# Side-chain swaps in a minibinder against a DUF6968 protein

The target is a bacterial DUF6968 domain-containing protein.

Target sequence: MDLGKIVAQRQLEGVAPDGSRFDVVIRFGAPRPDPLSGNGDWECPHQIVGLGDDSVGAAFGVDSLQALLLSVYAVRIKLAESDITVNWLGMPELGLTVAPLVS

Starting binder: MKKEFSIPYDEKDSVYVTLEKIGKDYFTAKIYIGKDKKDLKDYAYKLEIYRKDGGSLLRYILGEDVKPISYENLDKIIDEFIEFVKANN

All structures and effects on binding described here are computed predictions, not laboratory measurements.

1. Swapping L to R at position 58 and L to I at position 62, both in the binder's fifth strand, is predicted to leave a weaker binder. Neither this variant nor the starting design docks reliably, so contacts cannot explain the loss. The start remains the parent, the design on which the next swaps are made.

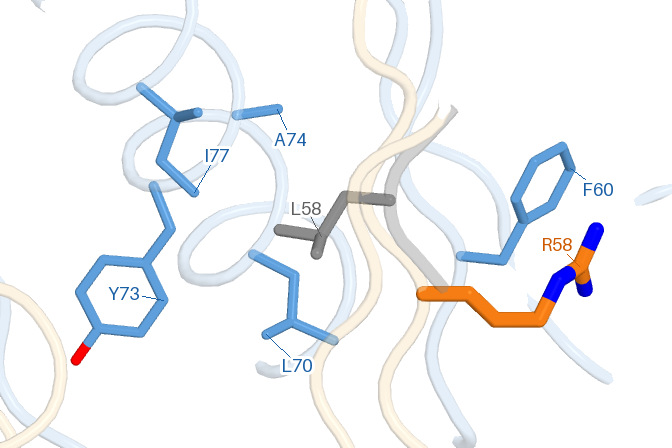
L to R at position 58, with the old side chain gray, the new one orange, and target F60, L70, Y73, A74 and I77 blue. Only one of the repeated predictions is pictured each time, with dashes for its possible hydrogen bonds; some don't hold up in repeat predictions, and the text doesn't count them.

2. With D to I at position 75, in the binder's first helix, predicted affinity is lower than the parent's. An acid gives way to a branched hydrocarbon, but without a trustworthy pose the cause stays open. D75 is kept.

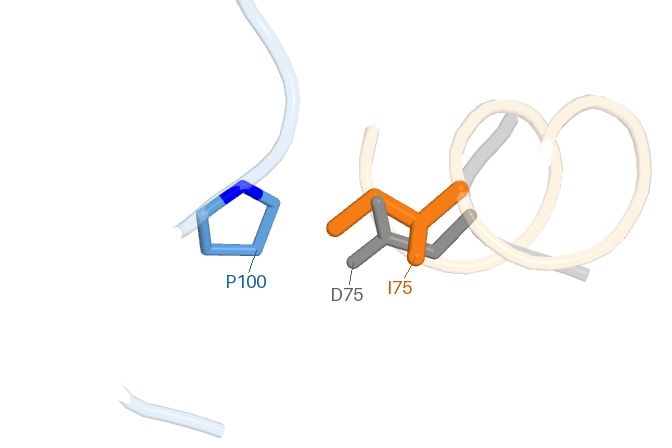
D to I at position 75 near target P100, with the old binder laid onto the new pose.

3. Per the model, Y to E at position 71 with L to M at position 74 probably lowers affinity. The helix trades an aromatic ring for a charge and gains a more flexible hydrophobic side chain. Placement is again uncertain, and neither swap is retained.

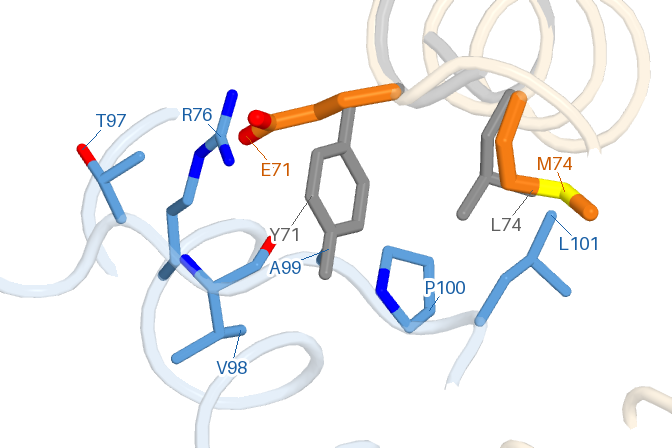
Y to E at position 71 and L to M at position 74 near target R76 and T97 through L101, with the old binder overlaid on the new pose.

4. With E to D at position 72 and D to R at position 75 in place, the binder is expected to underperform the parent. One helix acid is shortened and another becomes a base, with no dependable structure to interpret. The parent stands.

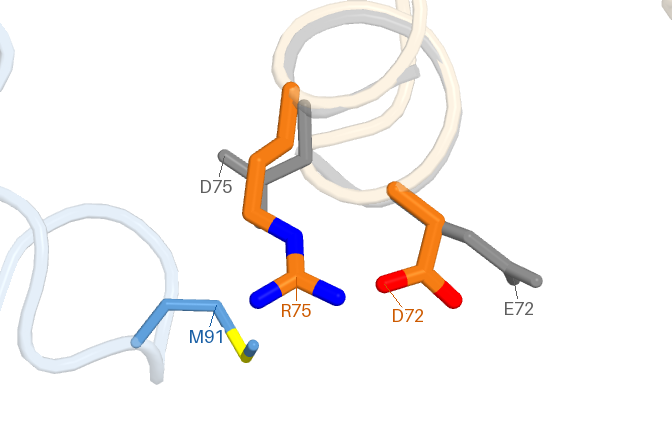
E to D at position 72 and D to R at position 75 near target M91, with the old binder overlaid on the new pose.

5. Swapping L to F at position 57 is predicted to give a stronger binder. A credible pose now appears, in which F57, on the fifth strand, rests against target M1, G57, A58 and F60. The broad ring plausibly covers this patch better than leucine does, since glycine and alanine leave room for a close approach. This variant becomes the parent.

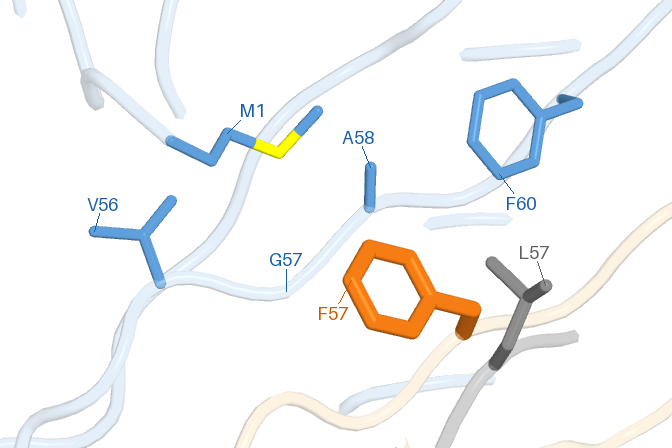
L to F at position 57 beside target M1, G57, A58 and F60.

6. With S to L at position 56 and Y to M at position 60, modelled affinity is higher. These strand positions keep their backbone hydrogen bonds to target A58 and F60, respectively. Binder L56 adds a backbone hydrogen bond to target H46 and packing against A74 and K78, while binder M60 touches target Q66 and L70 as tyrosine did. The added nonpolar contact may help, but the swaps are not tested separately. Both carry forward.

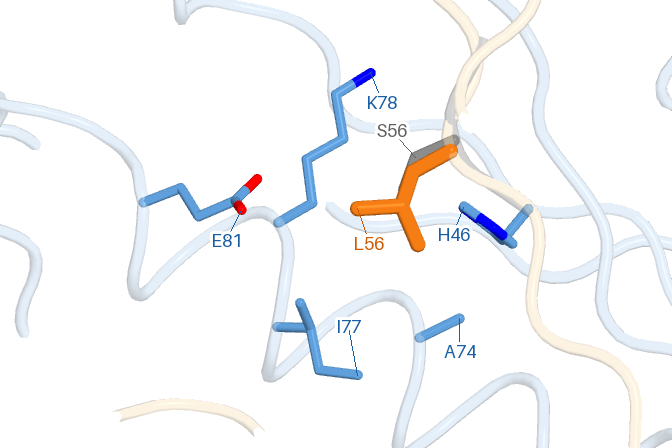
S to L at position 56 among target H46, A74, I77 and K78.

7. Per the model, L to S at position 58 probably lowers affinity sharply. The parent's L58 pairs its backbone with target A58 and F60 and sets its side chain against L70, Y73 and A74 on the target helix. With serine, the complex no longer settles into a reliable arrangement, suggesting that this spot needs a nonpolar side chain. The swap is dropped.

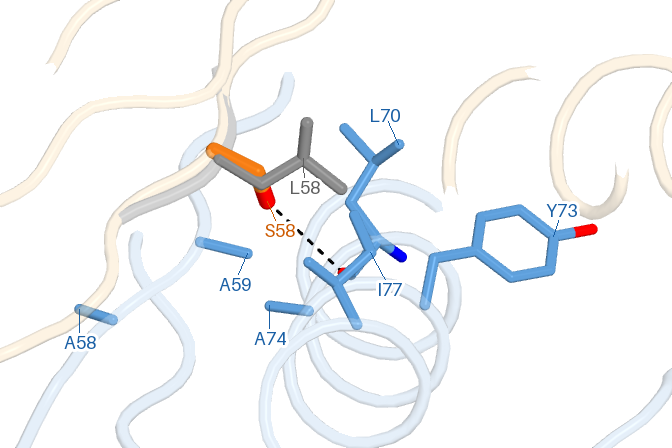
L to S at position 58 facing target A58, L70, Y73 and A74.

8. With L to V at position 58 in place, the binder is predicted to outperform the parent. Valine preserves the backbone pairing but packs only against target A74. Elsewhere, binder G54 and F81 gain contacts with target K78 and I77, respectively. Valine is nonpolar and suits strands, which may offset its shorter reach, though the contacts do not clearly explain the gain. V58 is adopted.

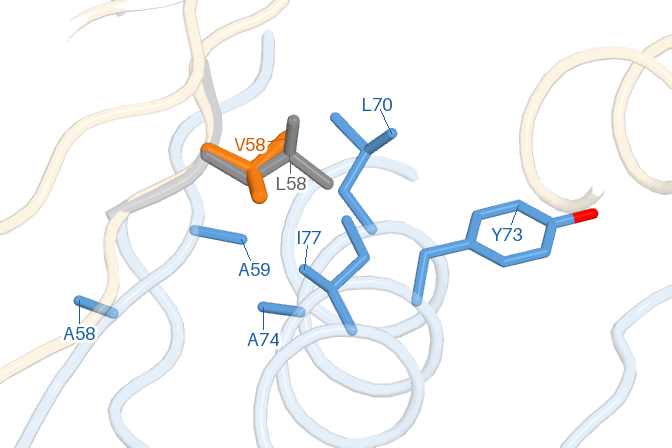
L to V at position 58 facing target A58, L70, Y73 and A74.

9. Swapping F to I at position 57 and V to R at position 85 is expected to strengthen binding. Binder I57 still meets target A58 and F60 but gives up M1 and G57, so a ring is evidently not required. On the helix, V85 merely lay against target E81, whereas R85 forms a salt bridge with it and touches target I77. Binder R51 moves its own salt bridge from target E81 to D53. Better charge pairing may contribute, although the credit cannot be divided. Both swaps stay.

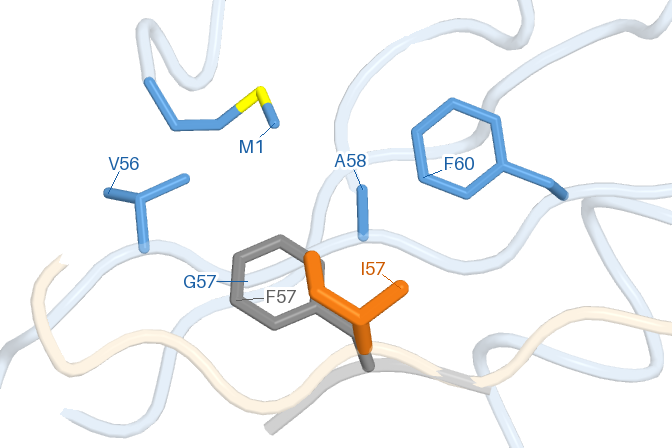
F to I at position 57 beside target M1, G57, A58 and F60.

10. With L to E at position 47 and D to E at position 79, computed affinity is lower. In the fourth strand, L47 only grazed target L70, while E47 packs against and hydrogen-bonds to target Y73. Binder position 79 loses its salt bridge to target R76, and binder Y71 and L74 lose packing. A charge beside this largely nonpolar patch may unsettle the helix contacts, but either swap could be responsible. Neither is kept.

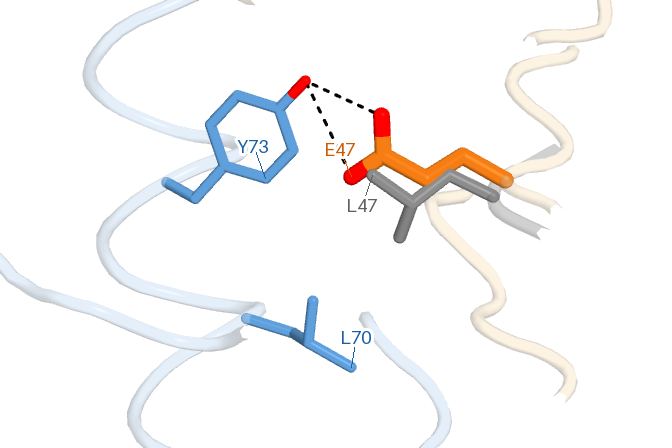
L to E at position 47 near target L70 and Y73.

11. Per the model, L to F at position 74 with D to Q at position 79 probably leaves affinity about the same. Binder F74 keeps contact with target Y73 and also reaches P100, while binder Q79 forfeits the salt bridge to target R76. Either that bridge matters little or the new packing compensates. The parent is unchanged.

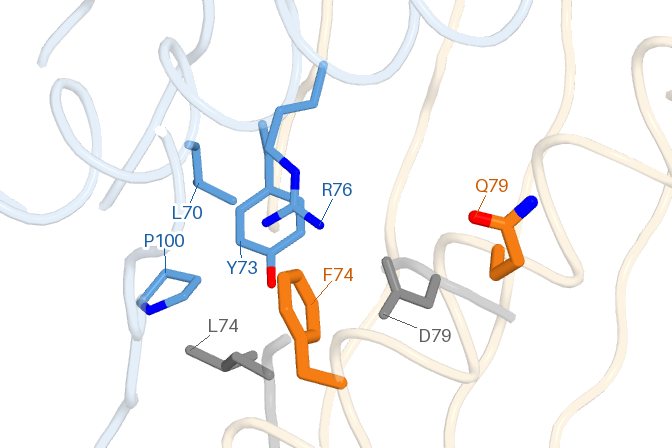
L to F at position 74 and D to Q at position 79 near target Y73, R76 and P100.

12. With R to L at position 59 and D to E at position 75 in place, the binder is predicted to fall far below the parent. Before the swaps, binder R59 forms a salt bridge with target D41 and lies against F60. Binder D75 bridges to target R76 and hydrogen-bonds to Y73, T97 and the A99 backbone. The variant cannot be placed with confidence. Glutamate may be too long for that network, or losing the positive charge may be costly. Both swaps are discarded.

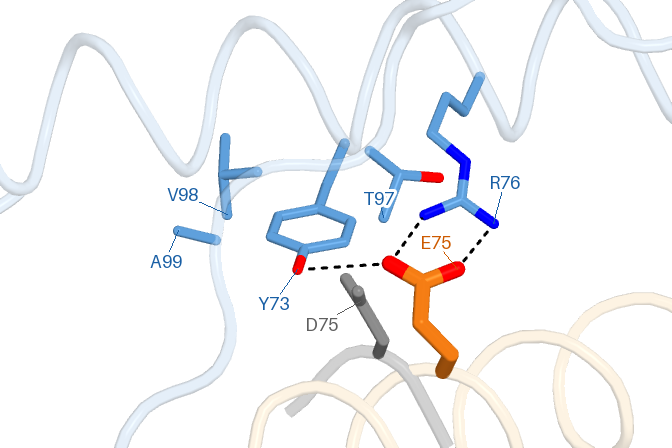
D to E at position 75 among target Y73, R76, T97 and A99.

13. Swapping K to R at position 86 is expected to leave a roughly equal binder. Lysine only brushes target A80 and E81, while arginine hydrogen-bonds to the A80 backbone. Such a bond at the interface edge may gain little because water competes for it. K86 remains.

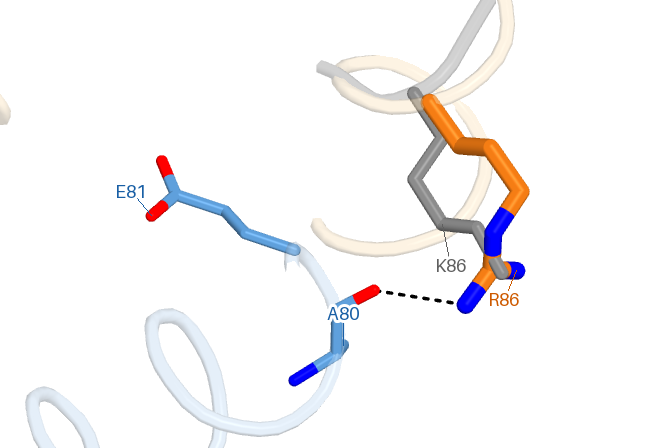
K to R at position 86 near target A80 and E81.

14. With L to M at position 56 and L to H at position 62, predicted affinity is higher than the parent's. Binder M56 retains its backbone hydrogen bonds and its packing against target I77 and K78, but loses A74. Binder H62 still touches target V62 and adds a hydrogen bond to Q66. Histidine's ability both to pack and to bond may suit this site, though its effect is not isolated. Both swaps carry forward.

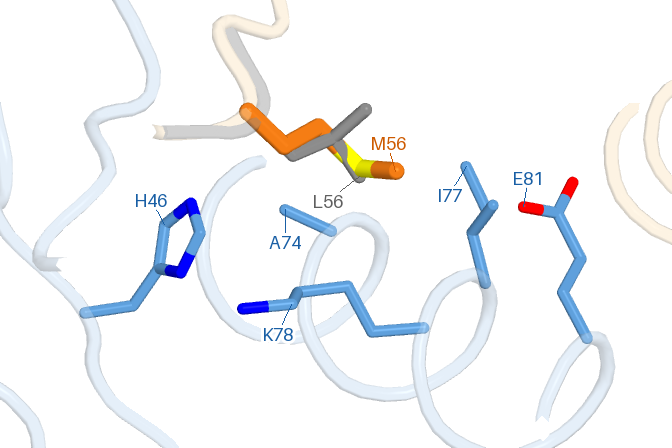
L to M at position 56 among target H46, A74, I77 and K78.

15. Per the model, R to K at position 59 probably does little to affinity. Lysine stays against target F60 but loses the salt bridge to target D41. That bridge therefore seems dispensable, at least while a long, positive side chain remains. R59 is retained.

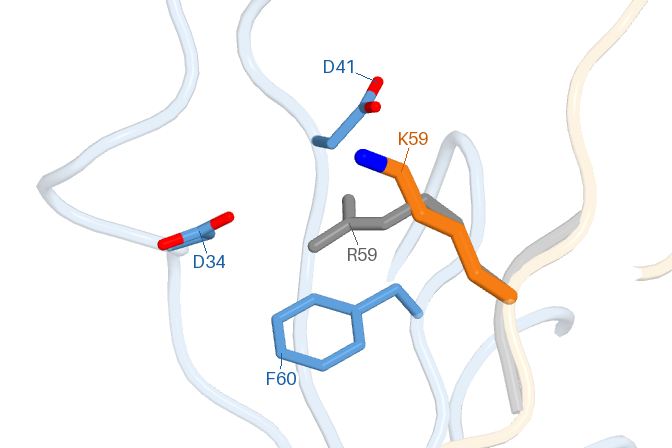
R to K at position 59 near target D34, D41 and F60.

16. With V to L at position 58 in place, the binder roughly matches the parent in predicted affinity. Leucine regains target L70 and Y73 without evident benefit, so more contact need not mean a better design. Valine's earlier advantage apparently depends on the surrounding sequence. V58 stays.

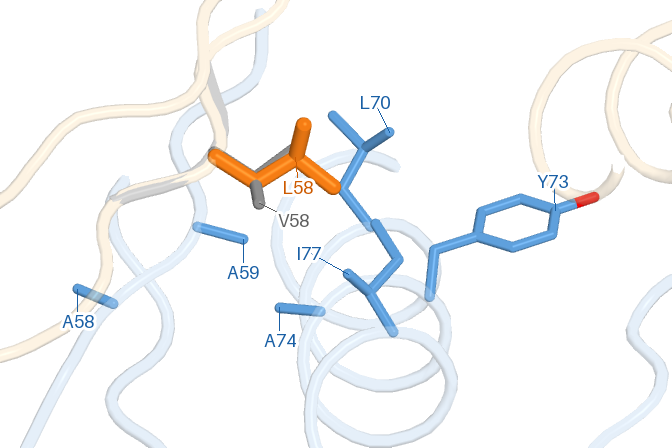
V to L at position 58 facing target A58, L70, Y73 and A74.

The best design overall is variant 14, predicted to bind far better than the start. It differs from the start in carrying M56, I57, V58, M60, H62 and R85.

Final binder: MKKEFSIPYDEKDSVYVTLEKIGKDYFTAKIYIGKDKKDLKDYAYKLEIYRKDGGMIVRMIHGEDVKPISYENLDKIIDEFIEFRKANN

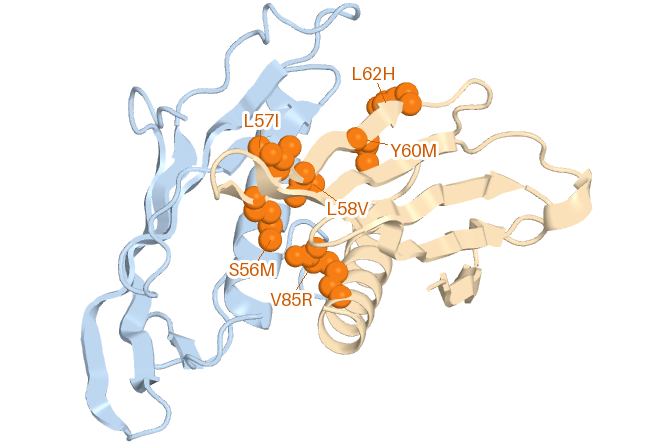
The final complex, with the target pale blue, the binder pale orange and side chains that differ from the start as orange spheres.

The predictions favor a binder whose fifth strand pairs its backbone with target A58 and F60 through positions 56, 58 and 60. The preferred side chains are mostly nonpolar: methionine or leucine at 56, isoleucine or phenylalanine at 57, valine or leucine at 58, and methionine at 60. Arginine or lysine serves at 59, and histidine at 62 reaches target Q66. Several of these preferences rest on paired swaps.

On the binder helix, the favored designs keep hydrophobic contacts at Y71, L74, I78 and I82, with aspartate at 75 facing target R76 and arginine at 85 facing target E81. The predictions argue most directly against serine at 58 and isoleucine at 75. Paired swaps also counsel caution with arginine at 58, leucine at 59, glutamate at 47 or 71, and either glutamate or arginine at 75.